A tyrosine on a loop of the target sits alongside a cluster of phenylalanines, with acidic side chains nearby. The target is a peptidyl-prolyl cis-trans isomerase from Rhodococcus, and the binder is a nanobody. Every structure and every verdict on binding here comes from computation, not from experiment.

Target: MLSRKNLLRSVPLALAAVTALTLTGCGSDSASDESTPDASLSAGDLNVQFNGDEPPTLTLPADKPDLAETKITVVAKGDGATVGPNDQVTLEYQGTSWDTGEIFDQSYGRAPATFAPSQVIPGFAQALVGQQVGSKVLAEIPPKDAYGPAGSGSELAGQTLVFLVDIKSVN

Starting nanobody: QVQLVESGGGLVRTGGSLRLSCAASGSSFRVLEMKWYRQAPGLQREWIATISRRGNTDYASSVEGRFTGSRENEETVYLYLNNLEPEDTAVYYCEVHFPLLRYSYWGQGTQVTVSS

Modelled complex:
Amino acid sequence: MLSRKNLLRSVPLALAAVTALTLTGCGSDSASDESTPDASLSAGDLNVQFNGDEPPTLTLPADKPDLAETKITVVAKGDGATVGPNDQVTLEYQGTSWDTGEIFDQSYGRAPATFAPSQVIPGFAQALVGQQVGSKVLAEIPPKDAYGPAGSGSELAGQTLVFLVDIKSVN
Amino acid sequence: QVQLVESGGGLVRTGGSLRLSCAASGSSFRVLEMKWYRQAPGLQREWIATISRRGNTDYASSVEGRFTGSRENEETVYLYLNNLEPEDTAVYYCEVHFPLLRYSYWGQGTQVTVSS
């Protein structure tokens, strides 16, 4: 029988019928606009799949874009506290070089990382500040917002980096 | 906070050997690579060795064949100094760079003195 419905579940709906009822009617599709463990994004040849606590999957276009500045894309928006510039943020991340196609570091398979946005490279900080906990973020970071131009003393210098970030908490 | 501690320096005669160590503490991040530098009095700091995150090593020509770097684990590396010469006298530093973090971290250095 229940499918029908209609039962005790209807009672809460009657409660909601107080004033904002039309708004609930507009939400006939309460879709996946809320953050989920398996959030994904497809944009042309760029494909991102977050896999909960497992490493995300990333497919990069063959042609690397010439980025003038860091590009932030929110794959799934969280509903938690907003990250401030000096907060201690706990997150999972995967860093991939667009230039080599290789993952150069990630937290998956280890412990989540915790730090303040002021401690990380500028492009990564842009993926954090202002985001809500629970957000899953894609950051495409040119060298100027990462490790600087080629020859500047880092093994990642001159490279365009792609980070996938899952923001777990703030303190 | 990240701290780096070099140790193992000291006074040795020409032809002697030392083992330097560099240990990182206070970090939950995977180390990208650890580098060894040295600075002789009145000279600029000189890169001498890199130990990658996977344990591969690369050396400056001035020490290749005499110095050997190795990685004990994600937080600790060694530098074996063999067949030391007076020109190897310097303060030896390690530098750590984490892939995510904005800054490199440096130790206080350990003195190596090679006597004739």

Numbering runs sequentially along each chain, without an antibody scheme. Each step mutates the template, meaning the best nanobody so far.

## Step 1

Q: Binder Arg30 lies against the like-charged target Arg110, and binder Leu101 against target Gln119. What follows from Arg30 to Ser with Leu101 to Tyr?

A: The ranking hardly moves, so the template stays. No reliable pose emerges to explain why.

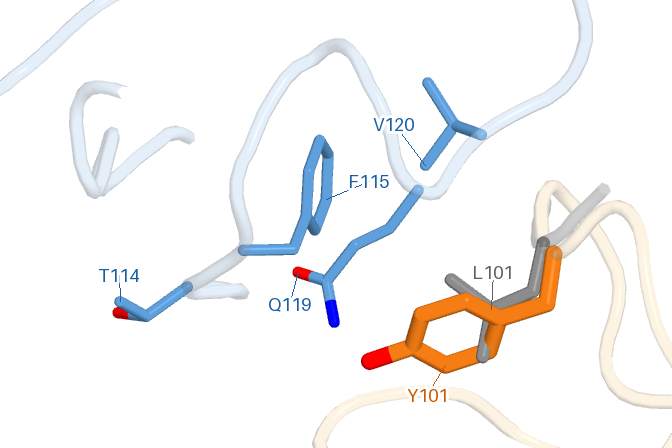
Leu101 to Tyr near target Phe115 and Gln119, with the old side chain gray, the new orange and the target's residues blue. Only one of the repeated predictions is pictured each time, with dashes for its possible hydrogen bonds; some don't hold up in repeat predictions, and the text doesn't count them.

## Step 2

Q: Binder Glu33 sits near target Glu155, another acid, while binder Arg102 pairs backbones with target Gln119 and touches Val120. How do Glu33 to His and Arg102 to Phe fare?

A: They rank lower and are dropped. The pose is uncertain, and neither mutation can be blamed alone.

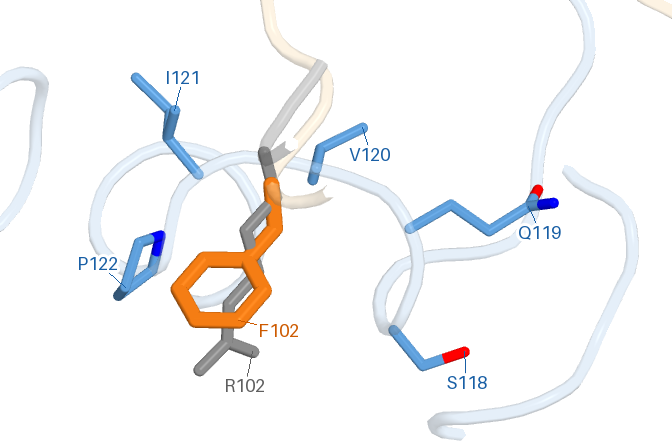
Arg102 to Phe near target Gln119 and Val120.

## Step 3

Q: In CDR1, Phe29 rests on target Ala113 and Phe115, and Arg30 on target Arg110. What about Phe29 to Met with Arg30 to Ile?

A: The prediction is level, and the template stands. The binder shifts, with methionine still on target Phe115 and isoleucine grazing target Asp105 and Arg110. Neither original side chain seems essential.

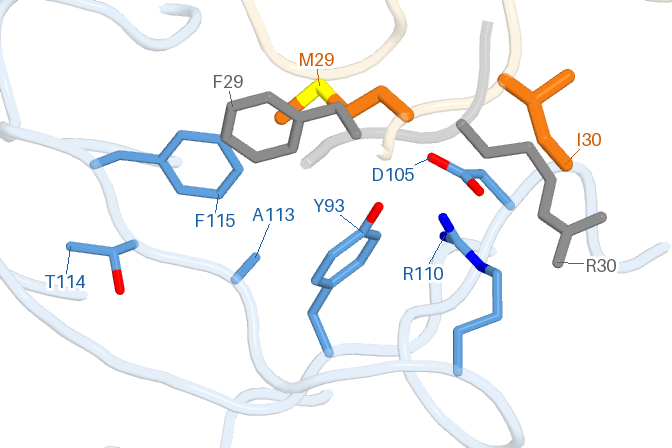
Phe29 to Met and Arg30 to Ile near target Arg110 and Phe115.

## Step 4

Q: Tyr103 in CDR3 only brushes target Ser118. Does Tyr103 to Val matter?

A: It ranks about the same and is not kept. No dependable pose results, but the tie suits a peripheral position.

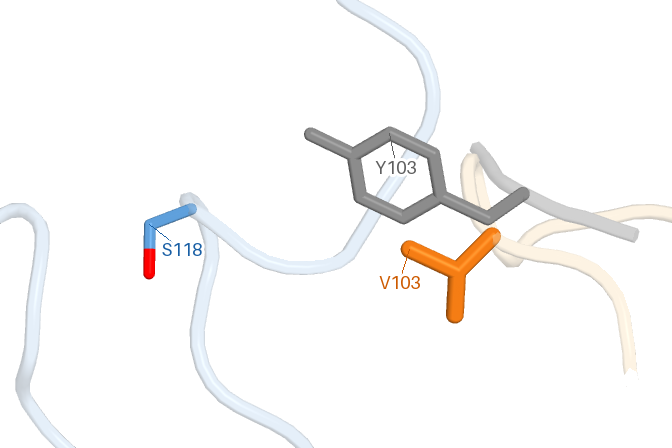
Tyr103 to Val near target Ser118.

## Step 5

Q: Binder Leu101 and Arg102 lie along target Gln119 and Val120. What happens with Leu101 to Val and Arg102 to Tyr?

A: The pair comes out behind in the prediction, without a settled pose. An aromatic at 102 has now lost twice, though never alone.

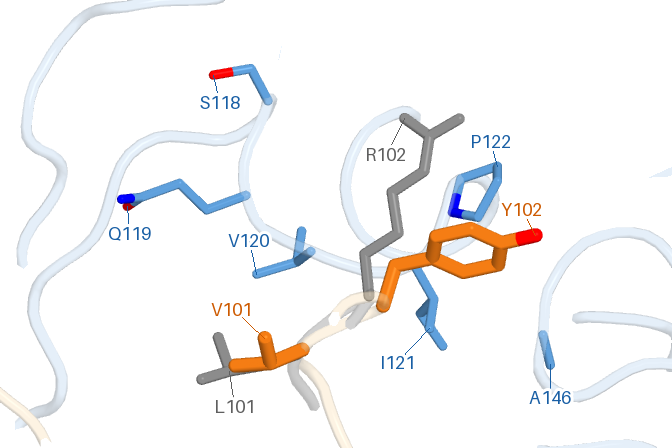
Leu101 to Val and Arg102 to Tyr near target Gln119 and Val120.

## Step 6

Q: Leu100 in CDR3 nestles among target Tyr93, Phe115, Phe124 and Phe163, and binder Phe29 also touches target Phe115. What of Phe29 to Ile with Leu100 to Asp?

A: These are expected to hurt. The pose is unresolved, but burying a charge among aromatic rings is probably costly.

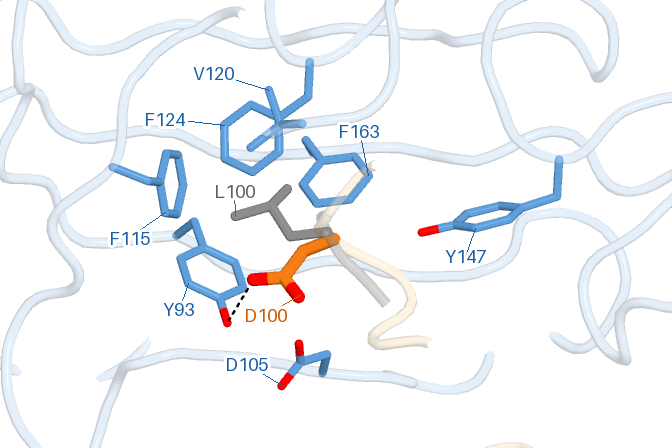
Leu100 to Asp near target Tyr93, Phe124 and Phe163.

## Step 7

Q: Binder Phe29 meets target Ala113 and Phe115, and binder Leu101 meets target Gln119. Where do Phe29 to Val and Leu101 to Ser land?

A: They rank alongside the template, which stays. Valine has no lasting contact, and serine only skims the target. The shifted binder gains a salt bridge from its Glu74 to target Arg110 but loses hydrogen bonds to target Tyr147, perhaps an even trade.

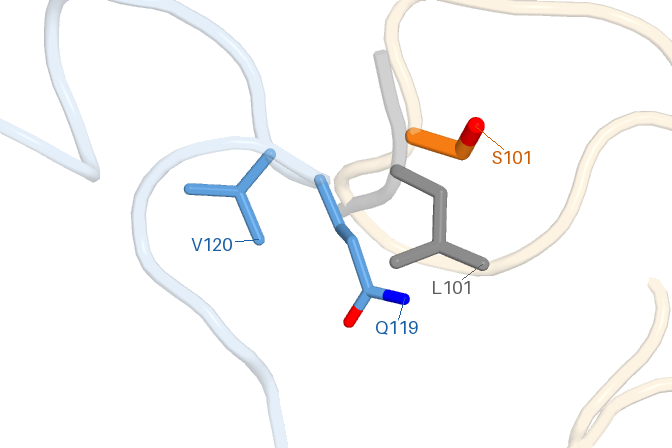
Leu101 to Ser near target Gln119 and Val120.

## Step 8

Q: With binder Phe29 on target Phe115 and binder Leu100 in the aromatic pocket, what comes of Phe29 to Val plus Leu100 to Asn?

A: The design ranks lower and cannot be placed reliably. Valine was tolerated in step 7, so suspicion falls on asparagine.

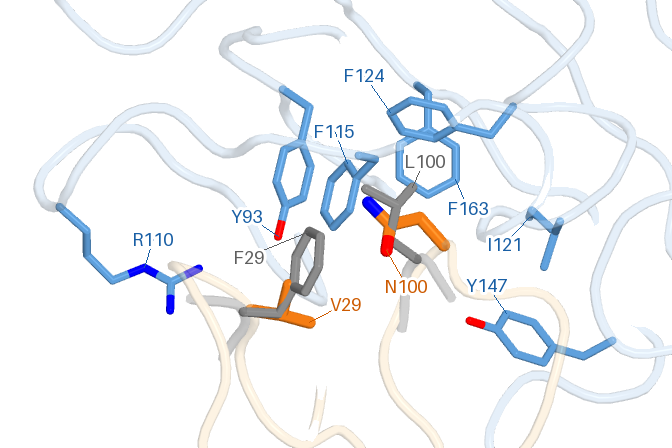
Phe29 to Val and Leu100 to Asn near target Tyr93 and Phe115.

## Step 9

Q: What does Leu100 to Asn do alone in that pocket?

A: It comes out behind in the prediction. Even without a clear pose, this isolates the mutation: a polar amide of similar size seems a poor substitute for hydrocarbon among these rings.

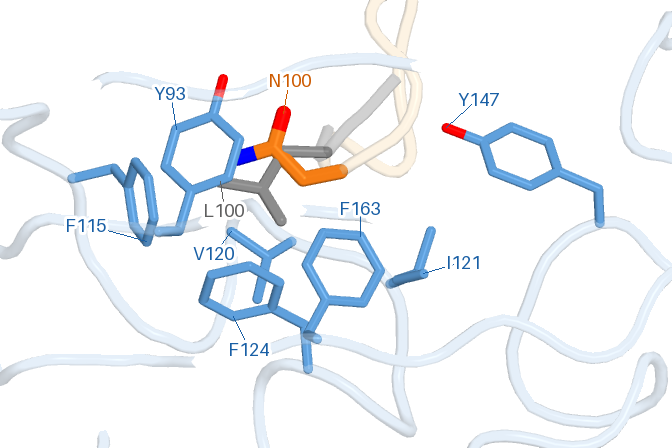
Leu100 to Asn near target Phe115, Phe124 and Phe163.

## Step 10

Q: Pro99 in CDR3 touches target Phe104 and Asp105, and its backbone hydrogen-bonds to target Tyr147. How does Pro99 to Tyr fare?

A: It ranks far higher and becomes the template. In a shifted pose, tyrosine lies against the same two strand residues and hydrogen-bonds to the backbone of target Phe104. Its broad ring may cover the strand better, and removing proline may let CDR3 resettle.

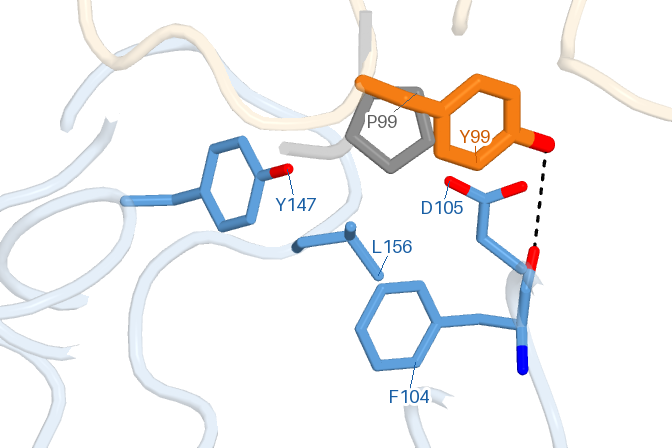
Pro99 to Tyr near target Phe104 and Asp105.

## Step 11

Q: Binder Phe29 now touches target Phe115 and Val120, while Ser52 in CDR2 grazes target Glu155. What about Phe29 to Val with Ser52 to Asn?

A: The pair is expected to help, and both carry forward. Valine keeps target Phe115, asparagine rests on target Glu155, and binder Ser28 gains a hydrogen bond to the backbone of target Thr114. Either loop may fit more closely, so credit remains unassigned.

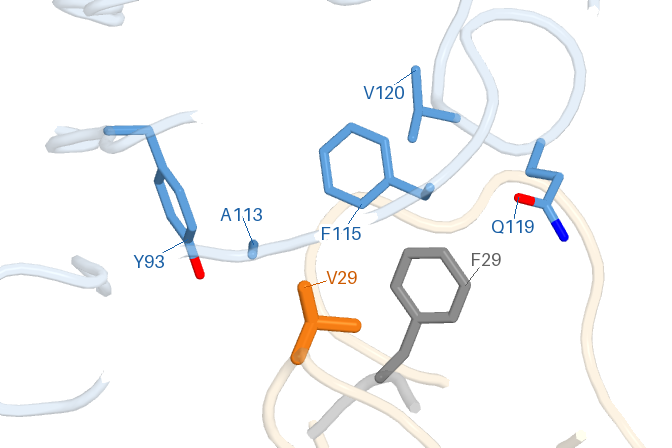
Phe29 to Val near target Phe115 and Val120.

## Step 12

Q: Binder Ser28 holds that bond, and binder Tyr99 contacts target Phe104, Asp105 and Leu156. What follows from Ser28 to Arg with Tyr99 to Lys?

A: The design falls far behind in the prediction. Arginine loses the bond and sits loosely by target Arg110. Lysine bonds to the backbone of target Phe104 but no longer packs against that residue or Leu156. Either loss could matter.

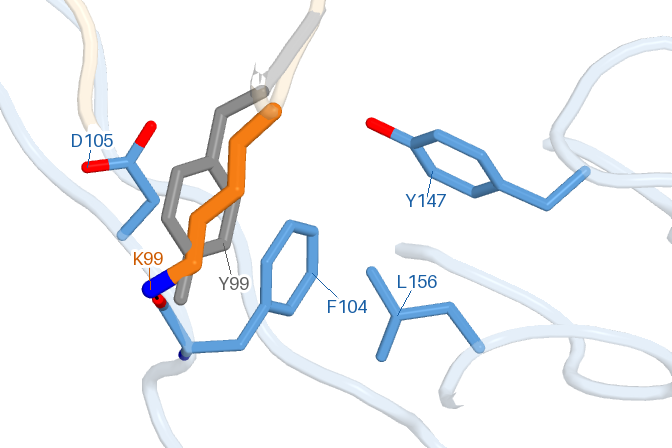
Tyr99 to Lys near target Phe104 and Leu156.

## Step 13

Q: Binder Ser28 bonds to target Thr114, and binder Leu100 fills the pocket. What of Ser28 to Asp with Leu100 to Lys?

A: They rank far lower. Aspartate scarcely reaches target Thr114, while lysine hydrogen-bonds to target Tyr93 but loses Phe163. One bond probably cannot repay burying a charge, though aspartate may share the blame.

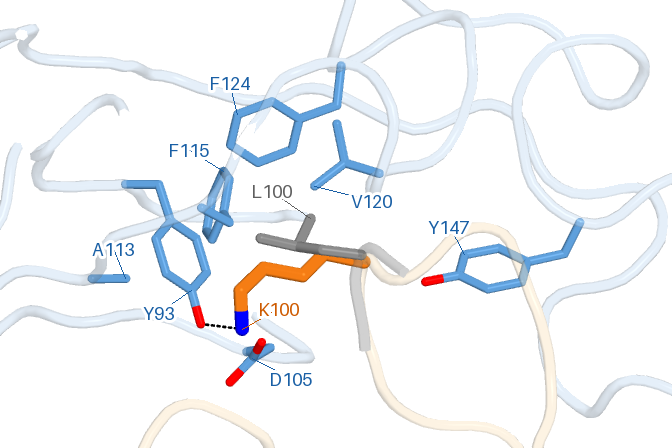
Leu100 to Lys near target Tyr93 and Phe124.

## Step 14

Q: Binder Tyr99 spans target Phe104, Asp105 and Leu156. Where does Tyr99 to His land?

A: It is expected to hurt greatly. Histidine keeps the first two contacts but misses target Leu156. The smaller, more polar ring may cover too little, although the contacts only partly explain so large a drop.

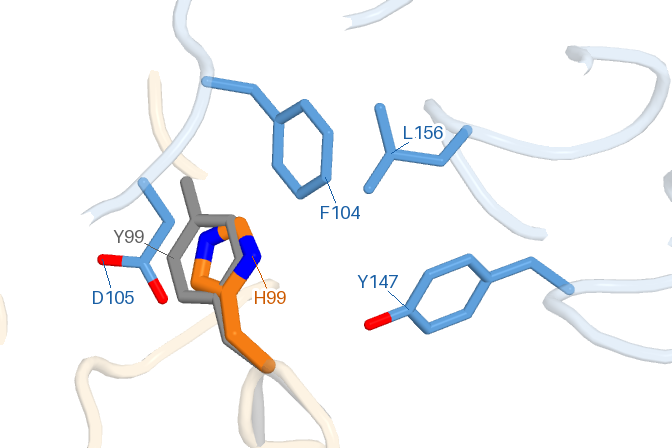
Tyr99 to His near target Phe104, Asp105 and Leu156.

## Step 15

Q: Arg53 in CDR2 forms salt bridges with target Glu102 and Glu155, while binder Phe98 has no stable contact. How do Arg53 to Tyr and Phe98 to Leu fare?

A: They come out far behind in the prediction. Tyrosine touches target Glu155 without either bridge, and leucine brushes target Tyr147. Lost charge pairing is the likeliest cause.

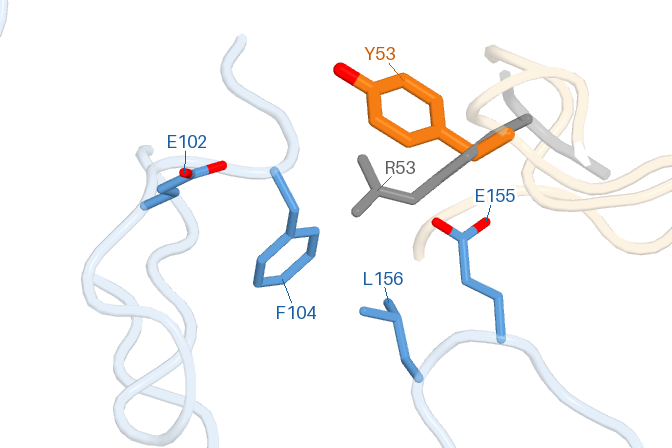
Arg53 to Tyr near target Glu102 and Glu155.

## Step 16

Q: Val31 in CDR1 makes no persistent contact, and binder Leu101 rests on target Gln119. What happens with Val31 to Ile and Leu101 to Tyr?

A: The design ranks higher and becomes the template. Isoleucine still lacks a steady partner, while tyrosine reaches target Phe115 as well as Gln119. Added aromatic packing is a plausible reason, but this tyrosine brought no gain in step 1's pairing, so context or isoleucine may matter.

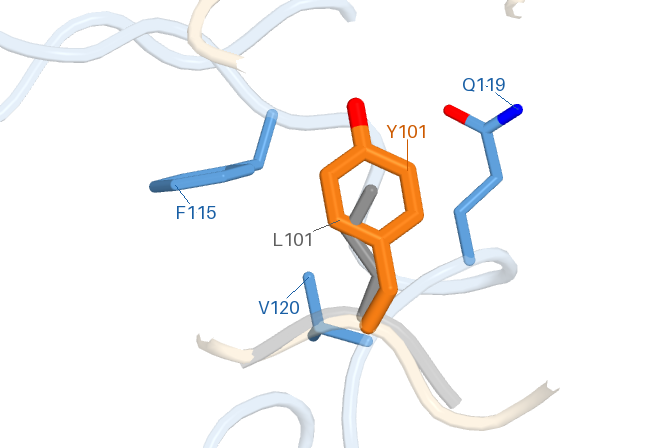
Leu101 to Tyr near target Phe115 and Gln119.

## Step 17

Q: Binder Arg102 pairs backbones with target Gln119 and lies over Val120 and Pro122. What does Arg102 to Lys do?

A: The prediction is essentially unchanged, and arginine stays. Lysine keeps the pairing, loses target Pro122 and bonds to the backbone of target Ser118. Either long, basic side chain appears to serve.

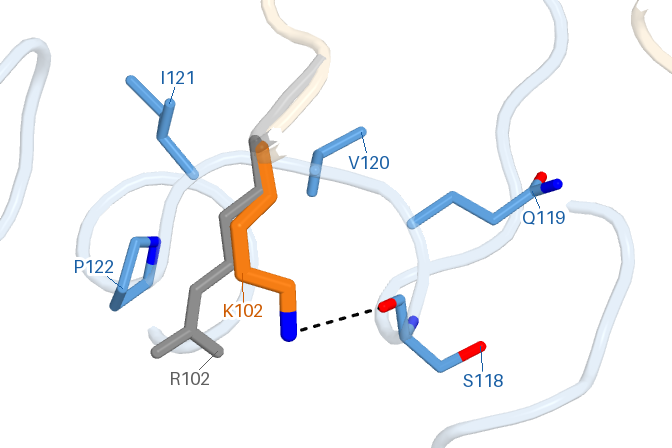
Arg102 to Lys near target Ser118, Gln119 and Pro122.

## Step 18

Q: Binder Phe98 still has no steady partner on the target. What about Phe98 to Leu alone?

A: It ranks level and is not kept. Leucine merely grazes target Tyr147. This tolerance suggests that losing binder Arg53 drove the drop in step 15.

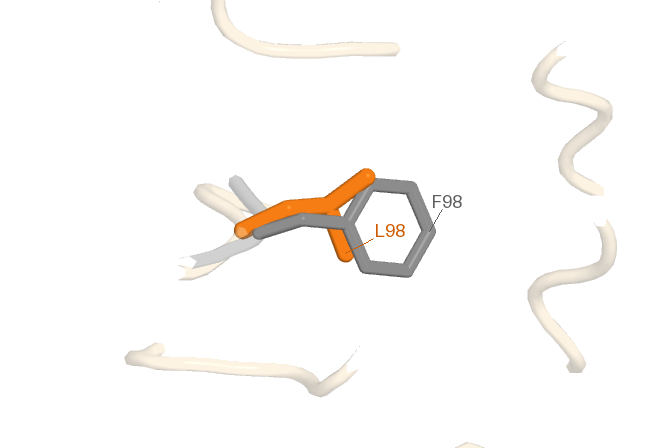
Phe98 to Leu, with no target residue close enough to draw.

## What the target wants

The best design is the template from step 16, which ranks far above the start and has a confidently predicted interface. It carries Phe29 to Val, Val31 to Ile, Ser52 to Asn, Pro99 to Tyr and Leu101 to Tyr.

Final nanobody: QVQLVESGGGLVRTGGSLRLSCAASGSSVRILEMKWYRQAPGLQREWIATINRRGNTDYASSVEGRFTGSRENEETVYLYLNNLEPEDTAVYYCEVHFYLYRYSYWGQGTQVTVSS

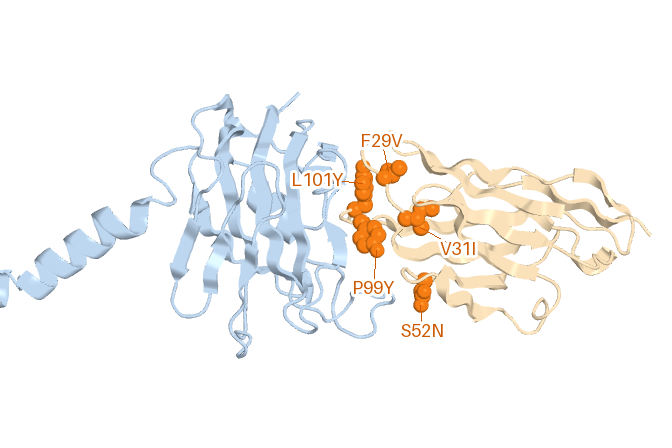
The final complex, with the target pale blue, the binder pale orange and the changed side chains as orange spheres.

The predictions favor an interface carried by CDR3: Leu100 in the aromatic pocket, Tyr99 across target Phe104 and Asp105, and arginine or lysine at 102, pairing backbones with target Gln119. Around this core they favor binder Arg53 facing the target's glutamates, and probably a small hydrogen-bond donor at binder position 28. Binder Val29 with Asn52, and Ile31 with Tyr101, are supported as pairs.

The changes to avoid, by these predictions, are polar or charged residues at binder position 100 and proline, histidine or probably lysine at 99. Aromatics at 102 and loss of the positive charge at 53 also look unfavorable, though neither is tested alone.